# Fitting a nanobody to a hydrogenase maturation protease

The surface covered by this nanobody was a patch of loops and helix on a hydrogenase maturation protease from Planctomycetota, or possibly one domain of that protein. Two loops, far apart in sequence, presented valine and leucine side chains and some exposed backbone, with charged and polar residues around them.

Target sequence: MRSFMKQRPPKLFLGVGNVLKHDEGVGVRAAELLGALPLPSDVEVFDAGTLGIDTAGVLEDRELVVVVDALDSDAEPGAVFRLTPDQIAPMVHGGLSVHDIHFLDALDETRLLGREPSRVIIFAVQVADVSTGLGLTAPVERALDRVVTLAGRELGVPEAVLQRATTLESSWSA

Starting nanobody: QVQLQESGGGLVQAGGSLRLSCAASGNTFRYEPMGWYRQAPGKEREFVAAIDSNGNTEYADSVKGRFTISRDNAKNTVYLQMNSLKPEDTAVYYCASGVTPYWGQGTQVTVSS

A model of the two together, with the target as the first chain:
């Protein structure tokens, strides 16, 4: 729906989460930070938590999809894990607390159509607080720069551009 | 940097209504989640209600069915309609913006029995 033509960038960053539930908003925040950068033309950033989008349609025919999402496990808050869909599927059975399994269903839908992305990488950030409320906890906020940098590298964003993301965050403290 | 200015607080009888407003400065209001918190004397600040940029809402259990949060992106303003007020709703109400979040200065709501 966003475009009338097949001119979508081959690489997609997808931010997933609920900004009204503290750390569940980390993926949306990562999308905001990454999307504010001067990205290569082959990279698109989508904030699934702020746009009504057809998730399967957004995923179709991509070379690479990088997702940032919340994870609720027994790891230290702010820990970042680099996962594939195959690695996440067993976690769903074992009580995965990432609340948006909709992504996995959307990915399966693309596979049924033969239009699945070539690669999918999920950066999961261990949460501290997923109760209702605004704002990320301190450990998740501290992990944000790192997860944006890691996702940006996977997407081929130049290191000089990623350094701007770190500088922009520092300048806001004045 | 966002500046938030609350208004609409005051003294009201139990069972009455008030409407709080929070005007936000800046060009990013329409993209930010907005919320209301409150703090009664001697208590920790607690969540009341929040609304995201798409209009999805969340409420504390203690206010569900009585309070309604809404936003007007043309006026950069978020509202809290408070109905069926109870003495336990007495508090300073704070507007919150973004995921940091940024806070307003607060407006006093006092509900007499």

Residues are numbered sequentially along each chain, without an antibody numbering scheme. The target's Val19 and Leu20 lay on one loop and its Leu134 on the other, with Arg29 and Glu32 on a nearby helix. The nanobody met this patch with all three binding loops (CDRs) and two framework residues: Tyr37 hydrogen-bonded to the backbone of the target's Leu134, and Phe47 lay against its Thr132 and Gly133.

All structures and changes in binding described here were computed, and none was measured. A script chose the mutations, making each mutant from the best design so far, which also served as its comparison.

## A50V/G98Y

The nanobody's Ala50, in CDR2, grazed the target's Leu20 and Leu134, while Gly98 in CDR3 just reached Leu134. Enlarging both was predicted to impair binding. The mutant could not be placed on the target with confidence, so its contacts were unknown. A light touch need not mean spare room, and either larger side chain may have crowded the leucines.

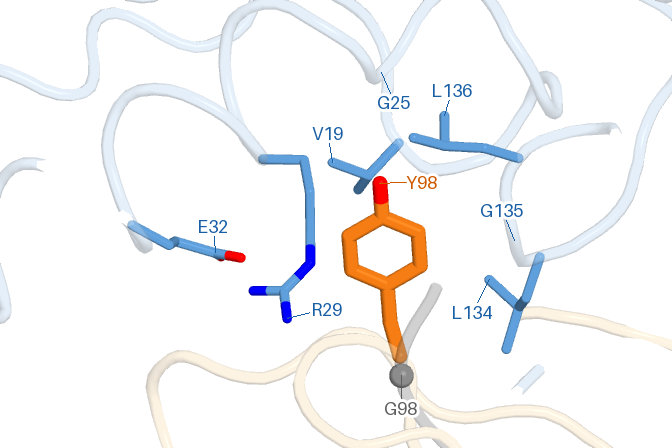
G98Y near the target's Val19, Arg29 and Leu134, with the old side chain in gray, the new one in orange and target residues in blue. Only one of the repeated predictions is pictured each time, with dashes for its possible hydrogen bonds; the text goes by what most predictions agree on, which may be fewer bonds.

## P33F/V99T

Pro33 in CDR1 rested on the target's Val19 and Leu134, and Val99 in CDR3 on its Val19 and Arg29. This mutant ranked far lower and had no reliable binding geometry. Phenylalanine may have been too large, or threonine's hydroxyl unwelcome against a nonpolar surface, but the pair could not separate these possibilities.

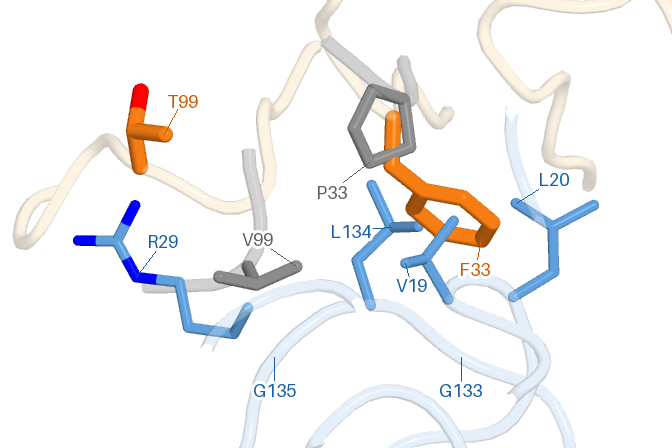
P33F/V99T laid onto the earlier design's pose, with the target's Val19, Arg29 and Leu134.

## D52T

Asp52 in CDR2 lay against the target's Leu20. Replacing it with threonine was expected to hurt, and the modelled complex became uncertain. Threonine might seem the better neighbor for a leucine, so the contact did not explain the result. Aspartate may have helped shape its own loop.

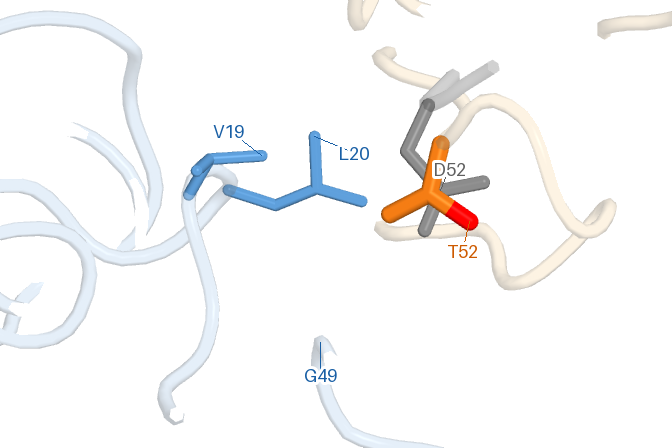
D52T beside the target's Val19, Leu20 and Gly49.

## D52Y/E58D

Here Asp52 gave way to a tyrosine, and Glu58, a CDR2 residue lying across the target's Leu20 and Thr132, was shortened by one carbon. Predicted affinity decreased sharply, with no dependable placement of the nanobody. Aspartate kept the charge at position 58 but not the reach, and the tyrosine ring may have crowded Leu20. Either could have been responsible.

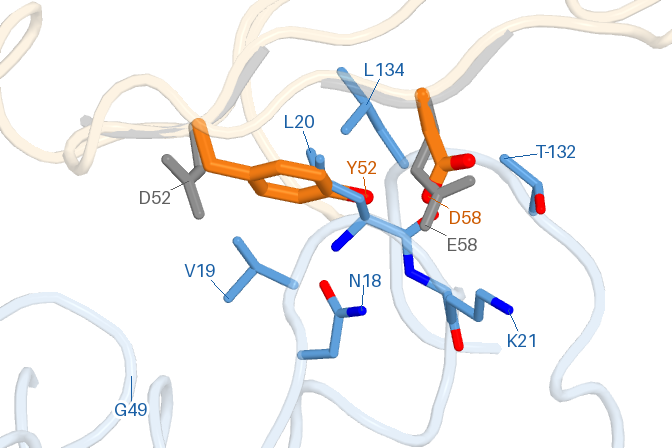
D52Y/E58D laid onto the earlier design's pose, with the target's Leu20, Lys21 and Thr132.

## P33V

This mutant changed only Pro33, the CDR1 residue against the target's Val19 and Leu134. Valine was predicted to be highly damaging, and no trustworthy complex emerged. Nonpolar character was evidently not enough here. Valine branches close to the backbone and may have been too wide for the space.

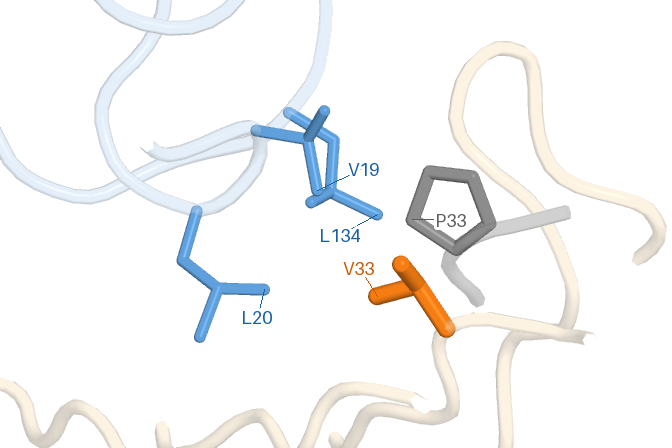
P33V among the target's Val19, Leu20 and Leu134.

## E58V/P101Y

Glu58 spanned the target's Leu20 and Thr132, and Pro101 in CDR3 sat against its Leu134. With both replaced, the design ranked much lower and its position on the target was unclear. Position 58 had again been shortened, and CDR3 had traded a rigid ring for a bulky one, though neither could be blamed alone.

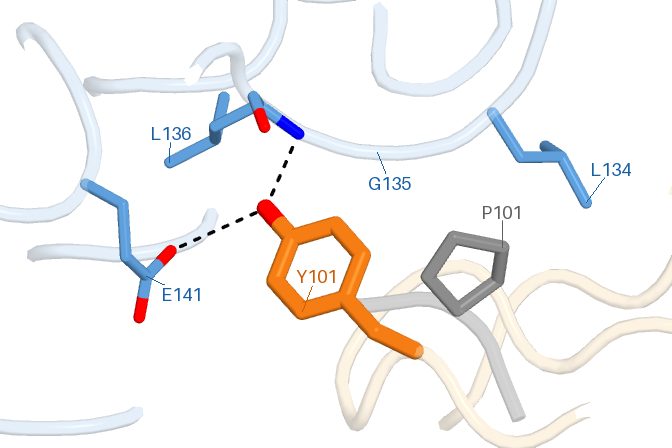
P101Y near the target's Leu134, Gly135, Leu136 and Glu141.

## Y31T/T57P

Tyr31 in CDR1 made no consistent contact with the target, and Thr57 in CDR2 only brushed its Leu20. The two mutations were predicted to impair binding, leaving the complex poorly defined. Such sparse contacts offered little explanation. Proline removes a backbone hydrogen-bond donor and could have disturbed the nanobody's own structure.

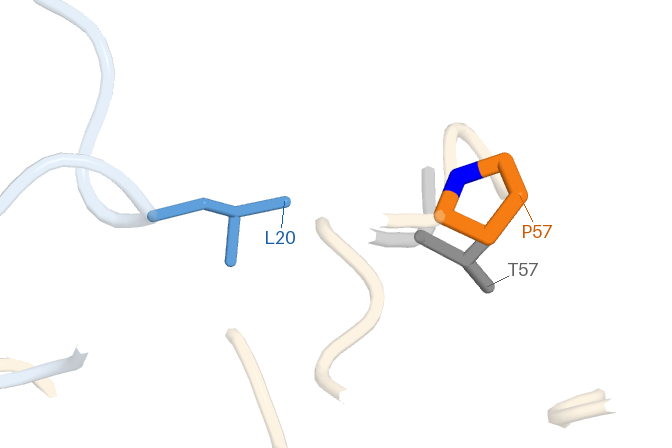
T57P beside the target's Leu20.

## N54T

Asn54 in CDR2 leaned on the target's Thr50 and hydrogen-bonded to its backbone. Threonine was predicted to be tolerated, with about the same rank. It kept no regular contact with the target, which suggested that the original hydrogen bond contributed little. With no clear gain, the mutation was not kept.

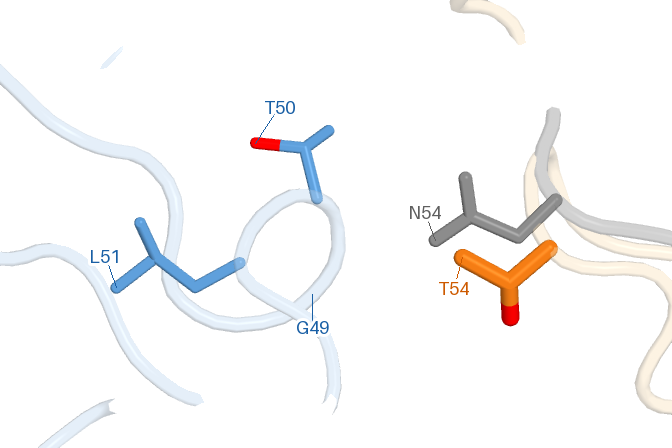
N54T near the target's Gly49, Thr50 and Leu51.

## G98M

Gly98 in CDR3, barely in reach of the target's Leu134, became a methionine. The change was expected to hurt badly, and the nanobody could not be positioned reliably. Both a flexible chain and, earlier, an aromatic ring had now featured in lower-ranked mutants. The site may have lacked room, or needed a backbone shape that glycine adopts most easily.

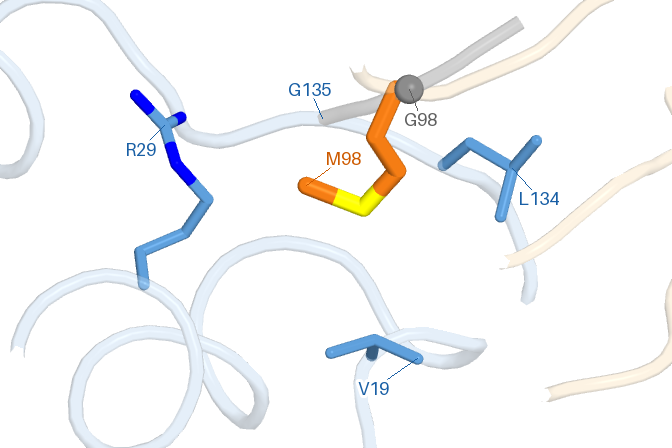
G98M with the target's Val19, Arg29, Leu134 and Gly135.

## P33A

Alanine replaced Pro33, the CDR1 residue touching the target's Val19 and Leu134. Predicted affinity increased, and this mutant became the best design so far.

Ala33 still packed against Val19 but no longer against Leu134, so added contact did not account for the gain. Taken with the valine and phenylalanine mutants, the result suggested a tight space where a lone methyl group let the nanobody settle more comfortably.

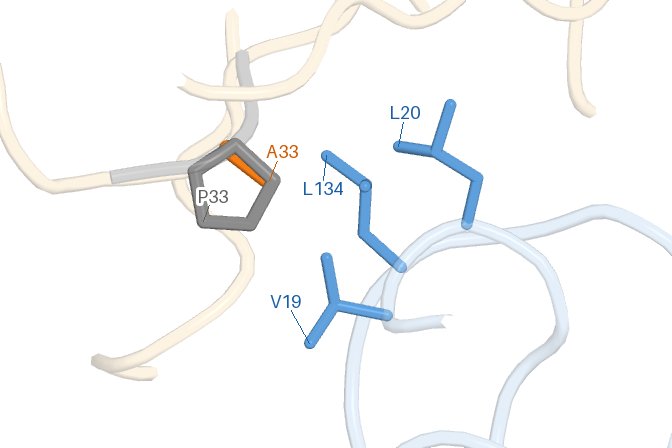
P33A next to the target's Val19, Leu20 and Leu134.

## D52N/S53R/P101G

In the design carrying P33A, Asp52 still lay on the target's Leu20, while neither Ser53 in CDR2 nor Pro101 in CDR3 held a steady contact. The triple mutant ranked far lower and yielded no credible complex. It removed a negative charge, added a positive one and probably loosened CDR3, so the cause was unresolved. It was, however, another setback involving Asp52.

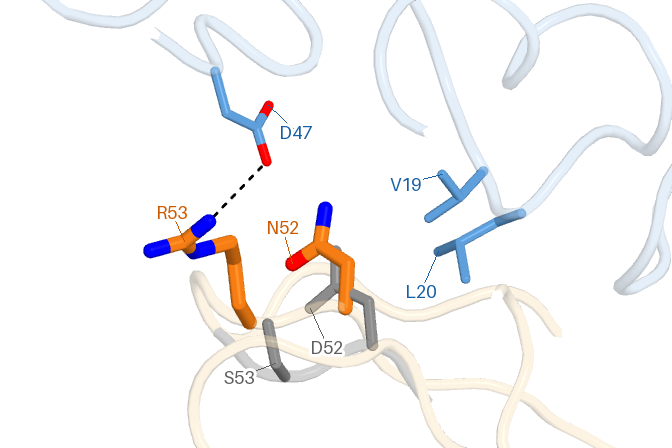
D52N and S53R near the target's Val19, Leu20 and Asp47.

## E32P

The nanobody's Glu32, in CDR1, had started out near the target's own Glu32, a like charge, but made no persistent contact in the best design so far. Proline left predicted affinity essentially unchanged. It packed against the target's Val19 and Glu32, yet those contacts and the loss of the charge brought no net benefit. The design carrying only P33A stayed in place.

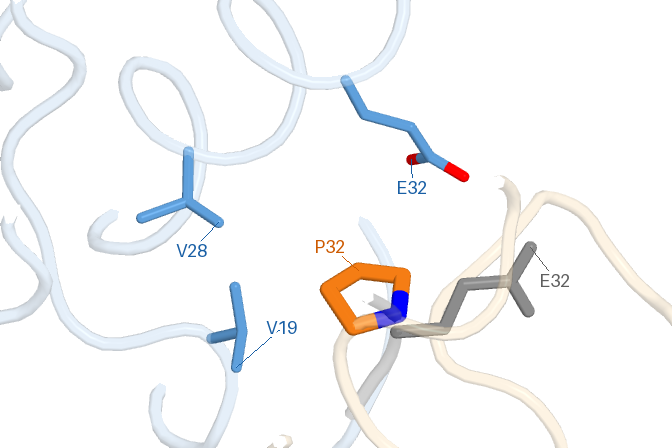
E32P with the target's Val19, Val28 and Glu32, the old binder laid onto the new pose.

## G35L/I51R

Gly35 at the end of CDR1 lightly touched the target's Leu134, and Ile51 in CDR2 its Leu20. Together, leucine and arginine were predicted to be very damaging, and the binding geometry was left in doubt. This isoleucine usually points into a nanobody's core, where a charge would be costly. The leucine could also have obstructed the target's Leu134.

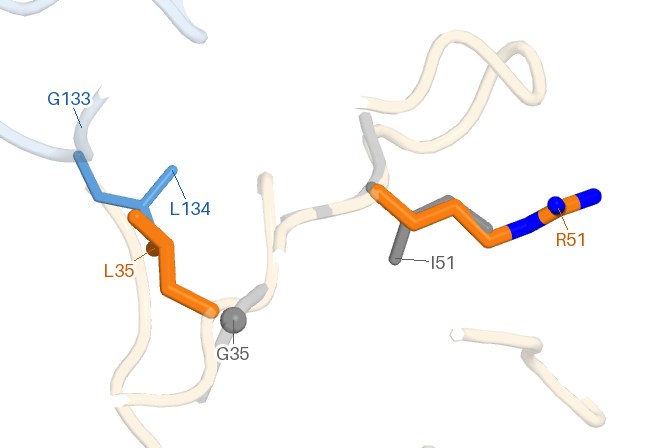
G35L/I51R laid onto the earlier design's pose, with the target's Gly133 and Leu134.

## G35Y

The nanobody's Gly35, at the edge of the target's Leu134, was next changed alone. Tyrosine was predicted to impair binding severely, with no convincing fit to the target. As with the leucine mutant, a plausible reading was that the absence of a side chain here had left space for the target's loop.

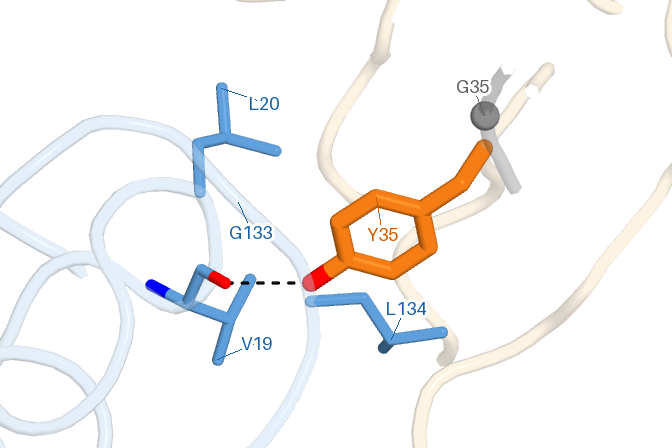
G35Y among the target's Val19, Leu20, Gly133 and Leu134.

## E32P/S53I

Neither Glu32 in the nanobody's CDR1 nor Ser53 in its CDR2 was in steady contact with the target. Changing both was predicted to improve binding greatly, and the pair joined P33A in the best design so far.

The nanobody shifted on the target. Pro32 now rested on the target's Val28, while Ile53 only grazed its Gly49. Unmutated residues gained contacts too: the nanobody's Arg30 formed a salt bridge with the target's Asp47, and Val99 packed against the target's Val19 and Gly25.

Since E32P alone had been neutral, S53I appeared to make the difference, although it may have needed the proline. Its own contact was so light that the benefit more likely came from the repositioning.

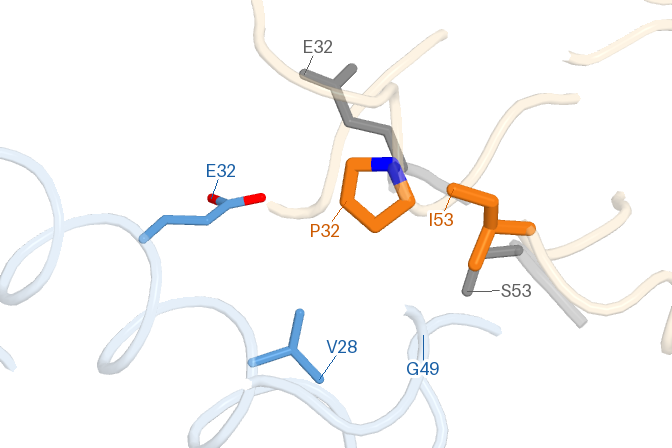
E32P/S53I with the target's Val28, Glu32 and Gly49, the old binder laid onto the new pose.

## R30Y/N56K/T100N

Arg30 in CDR1 held the salt bridge to the target's Asp47, Asn56 in CDR2 skimmed its Leu20, and Thr100 in CDR3 hydrogen-bonded to its Glu141. Replacing all three was predicted to be advantageous, and the mutations were kept.

Tyr30 hydrogen-bonded to Asp47 and packed against both it and the target's Glu32. Asn100 retained the bond to Glu141 and added one to the backbone of the target's Leu136, while Lys56 only brushed the target's Asn18 and Leu20. Elsewhere, the nanobody's Phe29 met the target's Gly35, and its Pro32 and Val99 met the target's Glu32, though Pro101 lost its packing against the target's Gly135.

Broader packing and the added hydrogen bond may have outweighed the lost salt bridge, but no single mutation could be credited.

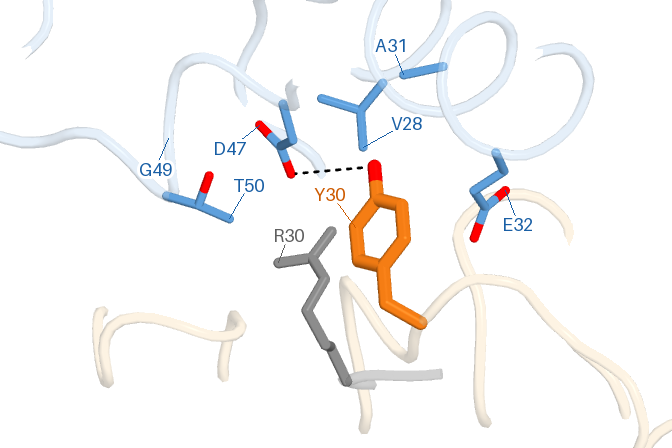
R30Y near the target's Val28, Ala31, Glu32 and Asp47.

## The resulting design

The best design overall carried R30Y, E32P, P33A, S53I, N56K and T100N. It ranked far higher than the starting nanobody, and its interface was predicted with confidence.

Final nanobody: QVQLQESGGGLVQAGGSLRLSCAASGNTFYYPAMGWYRQAPGKEREFVAAIDINGKTEYADSVKGRFTISRDNAKNTVYLQMNSLKPEDTAVYYCASGVNPYWGQGTQVTVSS

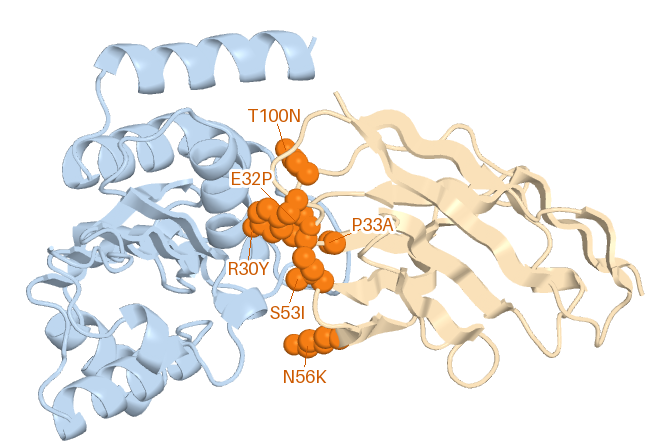
The whole final complex, with the target in pale blue, the nanobody in pale orange and side chains that differ from the start as orange spheres.

## What this target wants from a binder

The predictions favored compact residues over the target's Val19, Leu20 and Leu134. Alanine suited nanobody position 33 best among those tried, and glycine was preferred at 35 and 98. Ala50 and Pro101 packed against Leu134, while the framework's Tyr37 and Phe47 held the same target loop through a backbone hydrogen bond and aromatic packing.

In CDR3, the small, nonpolar Val99 lay against the target's Val19, Leu136 and the helix from Gly25 to Glu32, and formed a backbone hydrogen bond with its Gly135. Beside it, Asn100 offered an amide to the target's Glu141 and Leu136 backbone. In CDR2, the predictions favored retaining Asp52 against the target's Leu20, along with the long, acidic Glu58, which finally formed a salt bridge with the target's Lys21.

Larger side chains fitted toward the rim. There the nanobody's Phe29 covered the target's Gly35 and Val45, Tyr30 reached its Asp47, Pro32 lay on its helix and Ile53 packed on its Thr50, although the mutations among these ranked higher only in combination.

The predictions argued most clearly against adding bulk at nanobody positions 33, 35 and 98, and against replacing Asp52. With less certainty, they also discouraged shortening Glu58, or placing a charge at 51 or a proline at 57.